# Side-chain swaps in a minibinder for a phosphopantetheinyl transferase

The target is a 4'-phosphopantetheinyl transferase superfamily protein from Methylococcaceae, possibly just one domain of it. Its site spans helices, strands and loops, and faces a 68-residue helical minibinder.

Target sequence: MINEPIDIWVEELSAGDDEYFYYWNFLDFNERTKALRFVQEKHRHYYVISHGKLRAILSSYIHIAPKKIQFATGAYGKSFVVADGKPHNLKFNLSHSDNRMIVAVGYHDNIGVDIEVWKGNVDCQVIVQECFAEVEATYWKGLPDNAKPAAFYRFWTRKESFAKAVGAGITLGVSRVITSVDEPTRFLSLPDDYGAVSGWAVVDLDFGLGISGALTVNADSIGQISLKSLSATNTDCERVKINTNSNSY

Starting binder: MDVDPNNREELEEAVEALFEEFGDDIFSFSLDELREAIDDAFDVGDDPELREEIIRVFFEYLAKKLDE

All structures and outcomes here are computed, and none has been checked by experiment. Each variant is built on and compared with the baseline, the best design so far. Swapped residues always belong to the binder.

## Leu31 to Tyr, Glu33 to Ile, Asp40 to Asn

Are these swaps favourable or unfavourable for binding?

Result: Strongly unfavourable, by prediction. In the baseline, Leu31 rests against target Ile127, Phe152 and Trp156, Glu33 hydrogen-bonds to target His96, and Asp40 to target Gln40 and His43. The variant has no reliable pose, so its contacts are unknown. Tyrosine may fit leucine's hydrophobic pocket poorly, though any swap could be responsible.

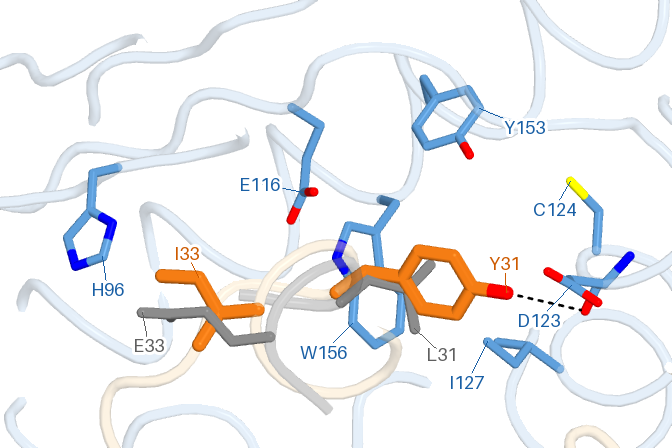
Leu31 to Tyr and Glu33 to Ile near target His96, Ile127 and Trp156, with old side chains gray, new ones orange and target residues blue. The close-ups each come from a single predicted structure, whose polar contacts are dashed; the description keeps to bonds found in a majority of the models.

## Arg35 to Ala, Glu60 to Gln, Ala63 to Glu

Good idea or bad idea for binding?

Result: Good idea; predicted affinity rises sharply. In helix 4, Glu60 sits near the like charge of target Glu130, whereas neutral Gln60 hydrogen-bonds to it, plausibly relieving repulsion. Ala35 gives up arginine's bonds to target Asp123 and Tyr153 and touches Asn121 instead. Glu63 only grazes target Gly173, Ser175 and Arg176. No swap can be credited alone, and all three enter the baseline.

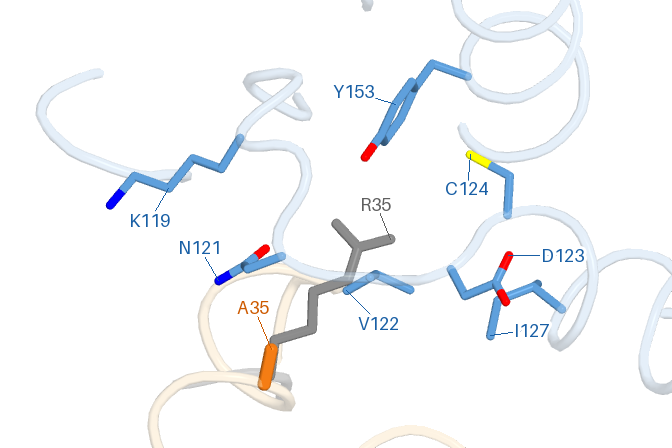
Arg35 to Ala beside target Asn121, Asp123 and Tyr153.

## Glu33 to Leu, Arg56 to Lys, Glu63 to Gly

Is binding diminished in this variant?

Result: Yes, greatly diminished in the model. Leu33 contacts target His96 but cannot hydrogen-bond to it as glutamate does. Lys56 still lies against target Val126 and Glu130, but lacks arginine's salt bridge to Glu130 and hydrogen bond to Gln129. Gly63 hardly reaches the target and may loosen its helix. The losses could add up.

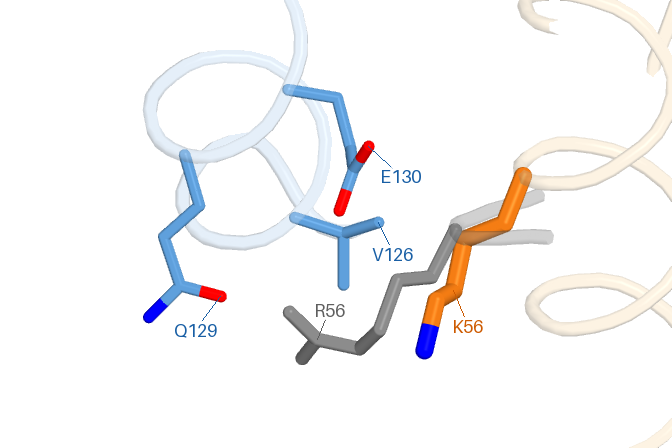
Arg56 to Lys beside target Val126, Gln129 and Glu130.

## Phe27 to Tyr, Phe58 to Ile, Gln60 to Leu

Do these swaps favour binding?

Result: No, they are predicted to be very unfavourable. Tyr27 keeps phenylalanine's contacts with target Tyr76, Ile170 and Thr171. Ile58, however, loses touch with target Ile170, and Leu60 with target Glu130, to which it can offer no side-chain hydrogen bond. These two helix 4 swaps are the likelier causes.

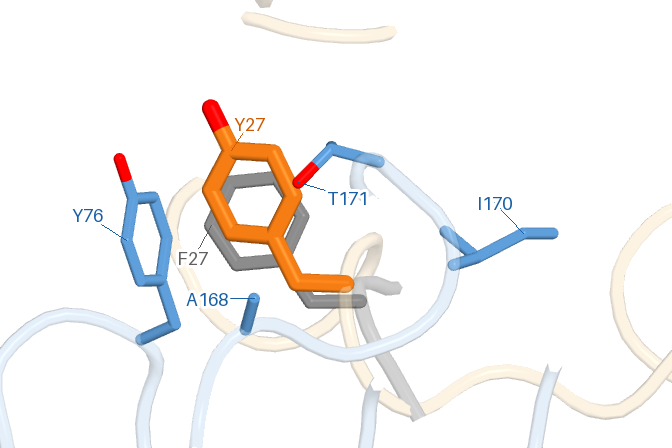
Phe27 to Tyr beside target Tyr76, Ile170 and Thr171.

## Asp32 to Gln, Asp40 to Glu

Is this pair in helix 3 a good idea?

Result: Bad idea; predicted binding drops. Gln32 keeps the hydrogen bonds to target Ser97 and the Asp98 backbone, and removes a like charge near Glu116. Glu40 bonds to target His43 instead of Gln40. The contacts do not explain the drop, though aspartate's charge may suit nearby target Lys119.

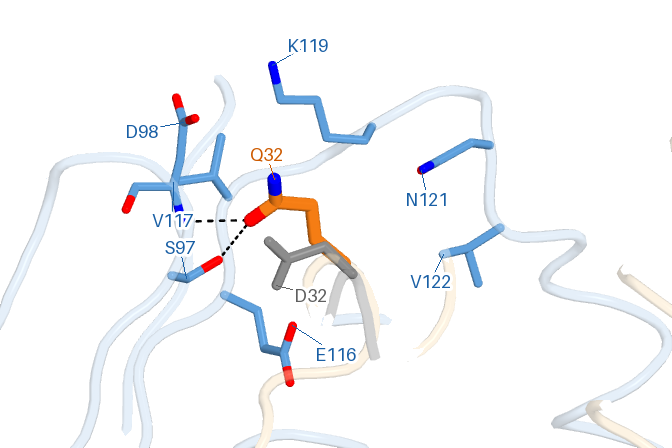
Asp32 to Gln among target Ser97, Asp98, Glu116 and Lys119.

## Glu52 to Lys

Does Glu52 to Lys diminish binding?

Result: No, binding is predicted to be enhanced. Both side chains lie against target Asp123 and Val126 from helix 4, but glutamate puts a negative charge beside Asp123. Lysine probably helps by removing that repulsion, since no salt bridge appears. Lys52 joins the baseline.

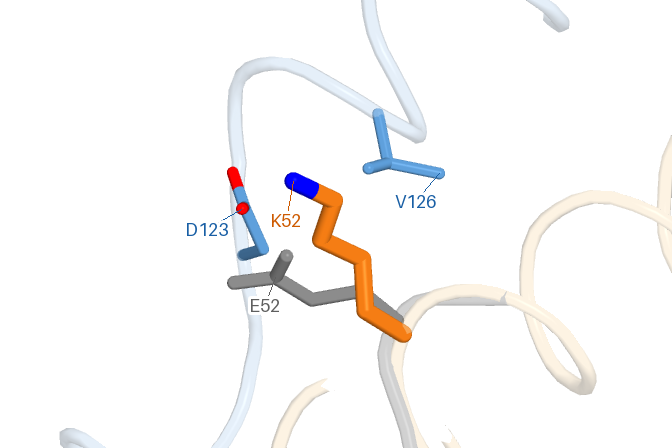
Glu52 to Lys beside target Asp123 and Val126.

## Asp40 to Glu, Leu66 to Ala

Is this pair favourable or unfavourable?

Result: Favourable, the model predicts. The longer Glu40 trades target Gln40 for a hydrogen bond and close contact with His43. Near the binder's end, Ala66 keeps only Leu172 of leucine's target partners, Thr171, Leu172 and Gly173. Meanwhile, binder Tyr61 and Lys65 replace Phe58 against target Ile170, suggesting that helix 4 resettles. Both swaps are kept, although Glu40 also appears in an earlier losing pair and its own contribution is unclear.

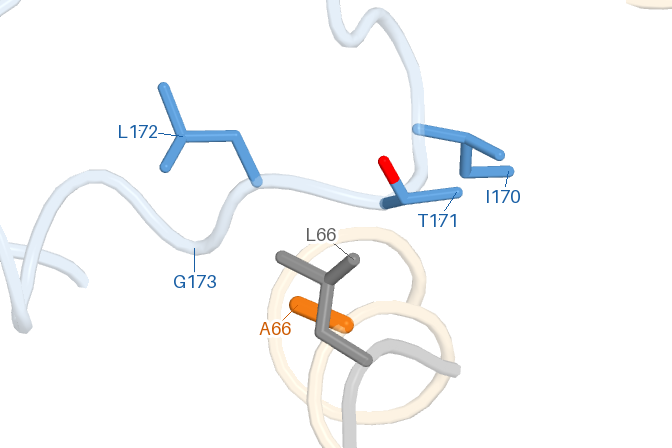
Leu66 to Ala beside target Thr171, Leu172 and Gly173.

## Phe27 to Val

Is a smaller side chain here a good idea or a bad one?

Result: Neither, really; predicted binding holds about steady. At the end of helix 2, Phe27 touches target Gly169 and Ile170, while valine reaches only Gly169. The ring seems dispensable, but the baseline keeps it.

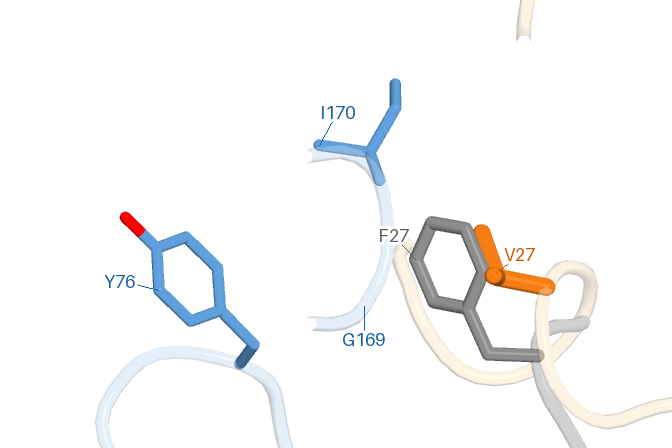
Phe27 to Val beside target Tyr76, Gly169 and Ile170.

## Arg56 to Phe

Is binding diminished in the Arg56 to Phe variant?

Result: Yes, the prediction is much weaker binding. Phenylalanine still meets target Val126 but can form neither the Glu130 salt bridge nor the Gln129 hydrogen bond. Binder Gln60 also loses its bond to Glu130. Hydrophobic contact apparently cannot replace this polar network.

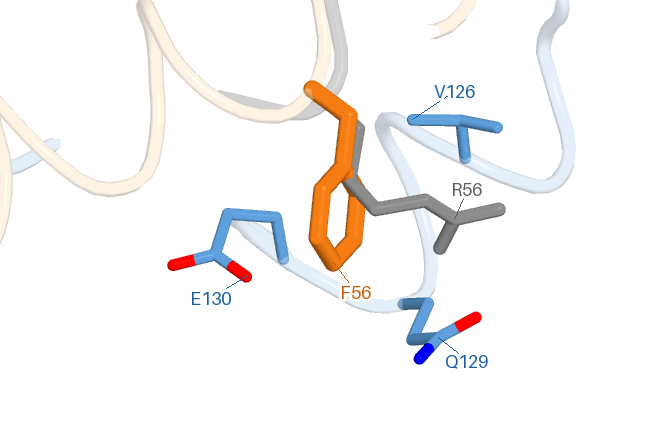
Arg56 to Phe beside target Val126, Gln129 and Glu130.

## Phe27 to Pro, Ile55 to Met

Are these swaps favourable for binding?

Result: No, the computed effect is highly unfavourable. Pro27 leaves target Gly169 and Ile170 and only brushes Lys164, while binder Asp25 loses its salt bridge to target Lys34. Met55 adds target Val122 and Asp123 to isoleucine's Ile127 contact. Since valine is tolerated at 27, proline's rigid backbone is a likelier problem than the missing ring, though methionine may contribute.

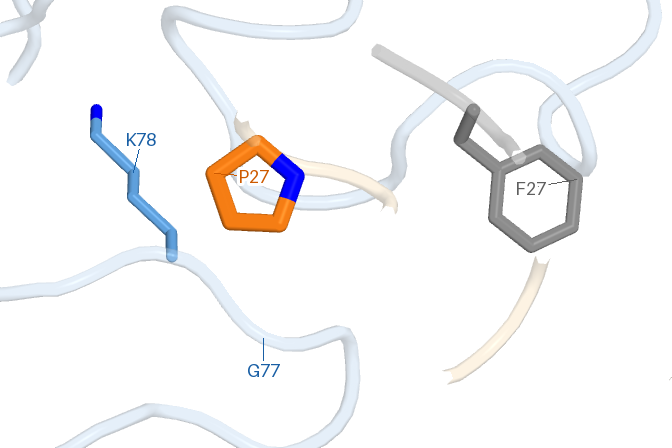
Phe27 to Pro near target Gly77 and Lys78, with the old binder overlaid on the new pose.

## Ser30 to Gln, Glu40 to Tyr

Good idea or bad idea?

Result: Bad idea; modelled binding falls steeply. In the loop before helix 3, little Ser30 hydrogen-bonds to the backbone of target His96, whereas the longer glutamine bonds to Asp114 instead. Tyr40 loses target His43 and finds no lasting partner. Either lost anchor could matter.

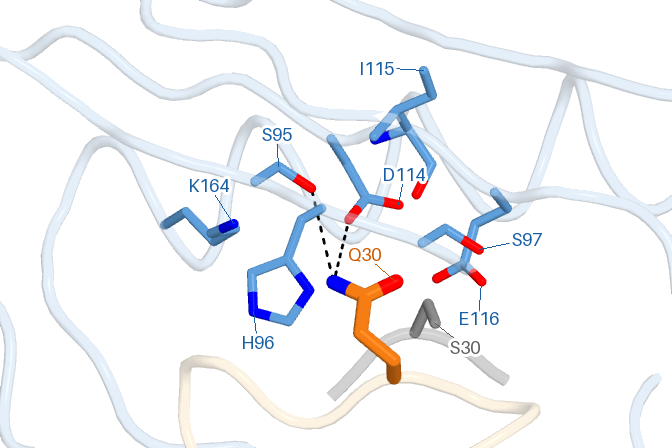
Ser30 to Gln beside target His96, Ser97 and Asp114.

## Asp39 to Phe, Arg56 to Ser, Glu63 to Arg

Does this variant diminish binding?

Result: Yes, severely, according to the model. Phe39 only skims target Asn121, where aspartate has no steady partner. Ser56 hydrogen-bonds to target Glu130 but loses the salt bridge and the Val126 and Gln129 contacts. Glu63, which in this baseline bonds to target Val174 and Ser175, becomes an arginine that pairs with Glu130. That new salt bridge seemingly cannot offset the losses.

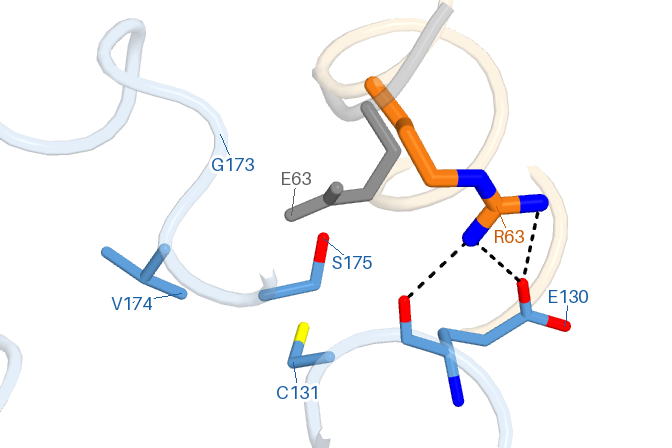
Glu63 to Arg near target Glu130, Val174 and Ser175.

## Leu31 to Phe, Val57 to Thr, Ala66 to Leu

Is this set favourable or unfavourable?

Result: Predicted to be very unfavourable. No dependable pose emerges. Val57 has no steady target contact to lose, and earlier baselines accommodate Leu66. Suspicion therefore falls on Phe31, whose ring may crowd the pocket lined by target Val122, Ile127, Phe152 and Trp156.

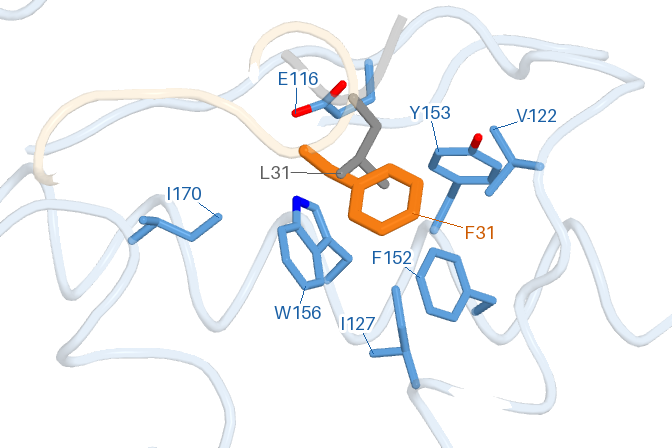
Leu31 to Phe among target Val122, Ile127, Phe152 and Trp156.

## Phe27 to Tyr

On its own, is Phe27 to Tyr a good idea?

Result: Neither good nor bad; expected binding barely changes. Tyrosine keeps target Gly169 and Ile170 and adds Tyr76. This suggests that the earlier Tyr27 variant suffers from its other swaps. Phe27 stays.

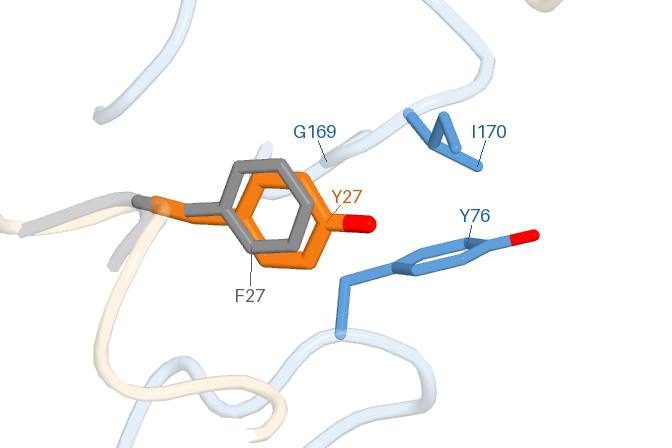
Phe27 to Tyr beside target Tyr76, Gly169 and Ile170.

## Leu31 to Val, Glu63 to Tyr

Is binding diminished by this pair?

Result: Yes, predicted binding is far weaker. The shorter Val31 gains target Tyr153 but loses Ile127, Phe152, Trp156 and the backbone hydrogen bond to Glu116, probably underfilling the pocket. Tyr63 gains target Cys131 and keeps a bond to Val174, but loses those to Ser175. Both may contribute.

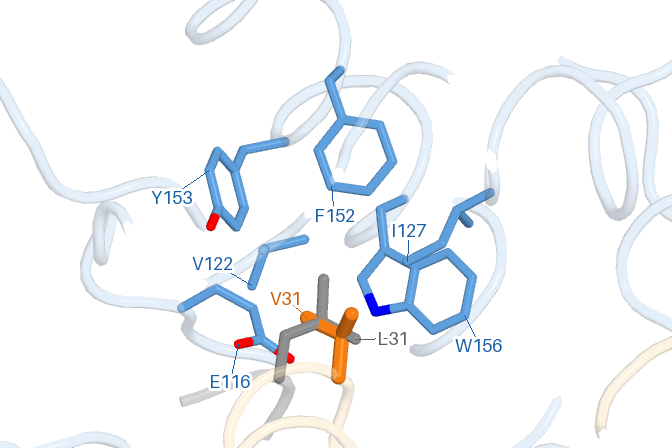
Leu31 to Val among target Ile127, Phe152, Tyr153 and Trp156.

## What this target wants from a binder

The best design carries Ala35, Glu40, Lys52, Gln60, Glu63 and Ala66. It has a confidently modelled interface and is predicted to bind far better than the start.

Final binder: MDVDPNNREELEEAVEALFEEFGDDIFSFSLDELAEAIDEAFDVGDDPELRKEIIRVFFQYLEKKADE

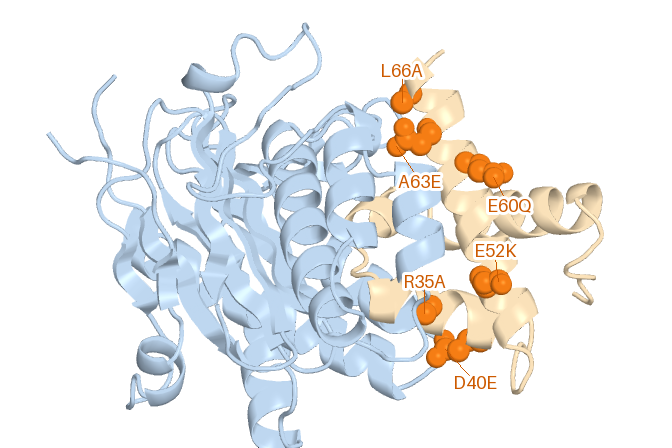
The final complex, with the target pale blue, the binder pale orange and side chains that differ from the start as orange spheres.

The predictions favour a hydrophobic centre, with binder Leu31, Ile55 and Phe59 gathered around target Ile127 and Trp156. Every variant with a larger or smaller residue at 31 fares much worse, although each carries other swaps.

Beside target Asp123 and Glu130, they favour positive or neutral polar side chains: Lys52, Arg56 and Gln60. Single swaps support the first two. Positive charge is not needed everywhere, as the best design does without Arg35.

Around the edge, the favoured design uses small Ser30 and acidic Asp32, Glu33, Glu40 and Glu63 for hydrogen bonds. Position 27 accepts phenylalanine, tyrosine or valine. The predictions argue against an acid at 52 and losing arginine at 56 and, less certainly, against proline at 27 or replacing the polar anchors with hydrophobic side chains.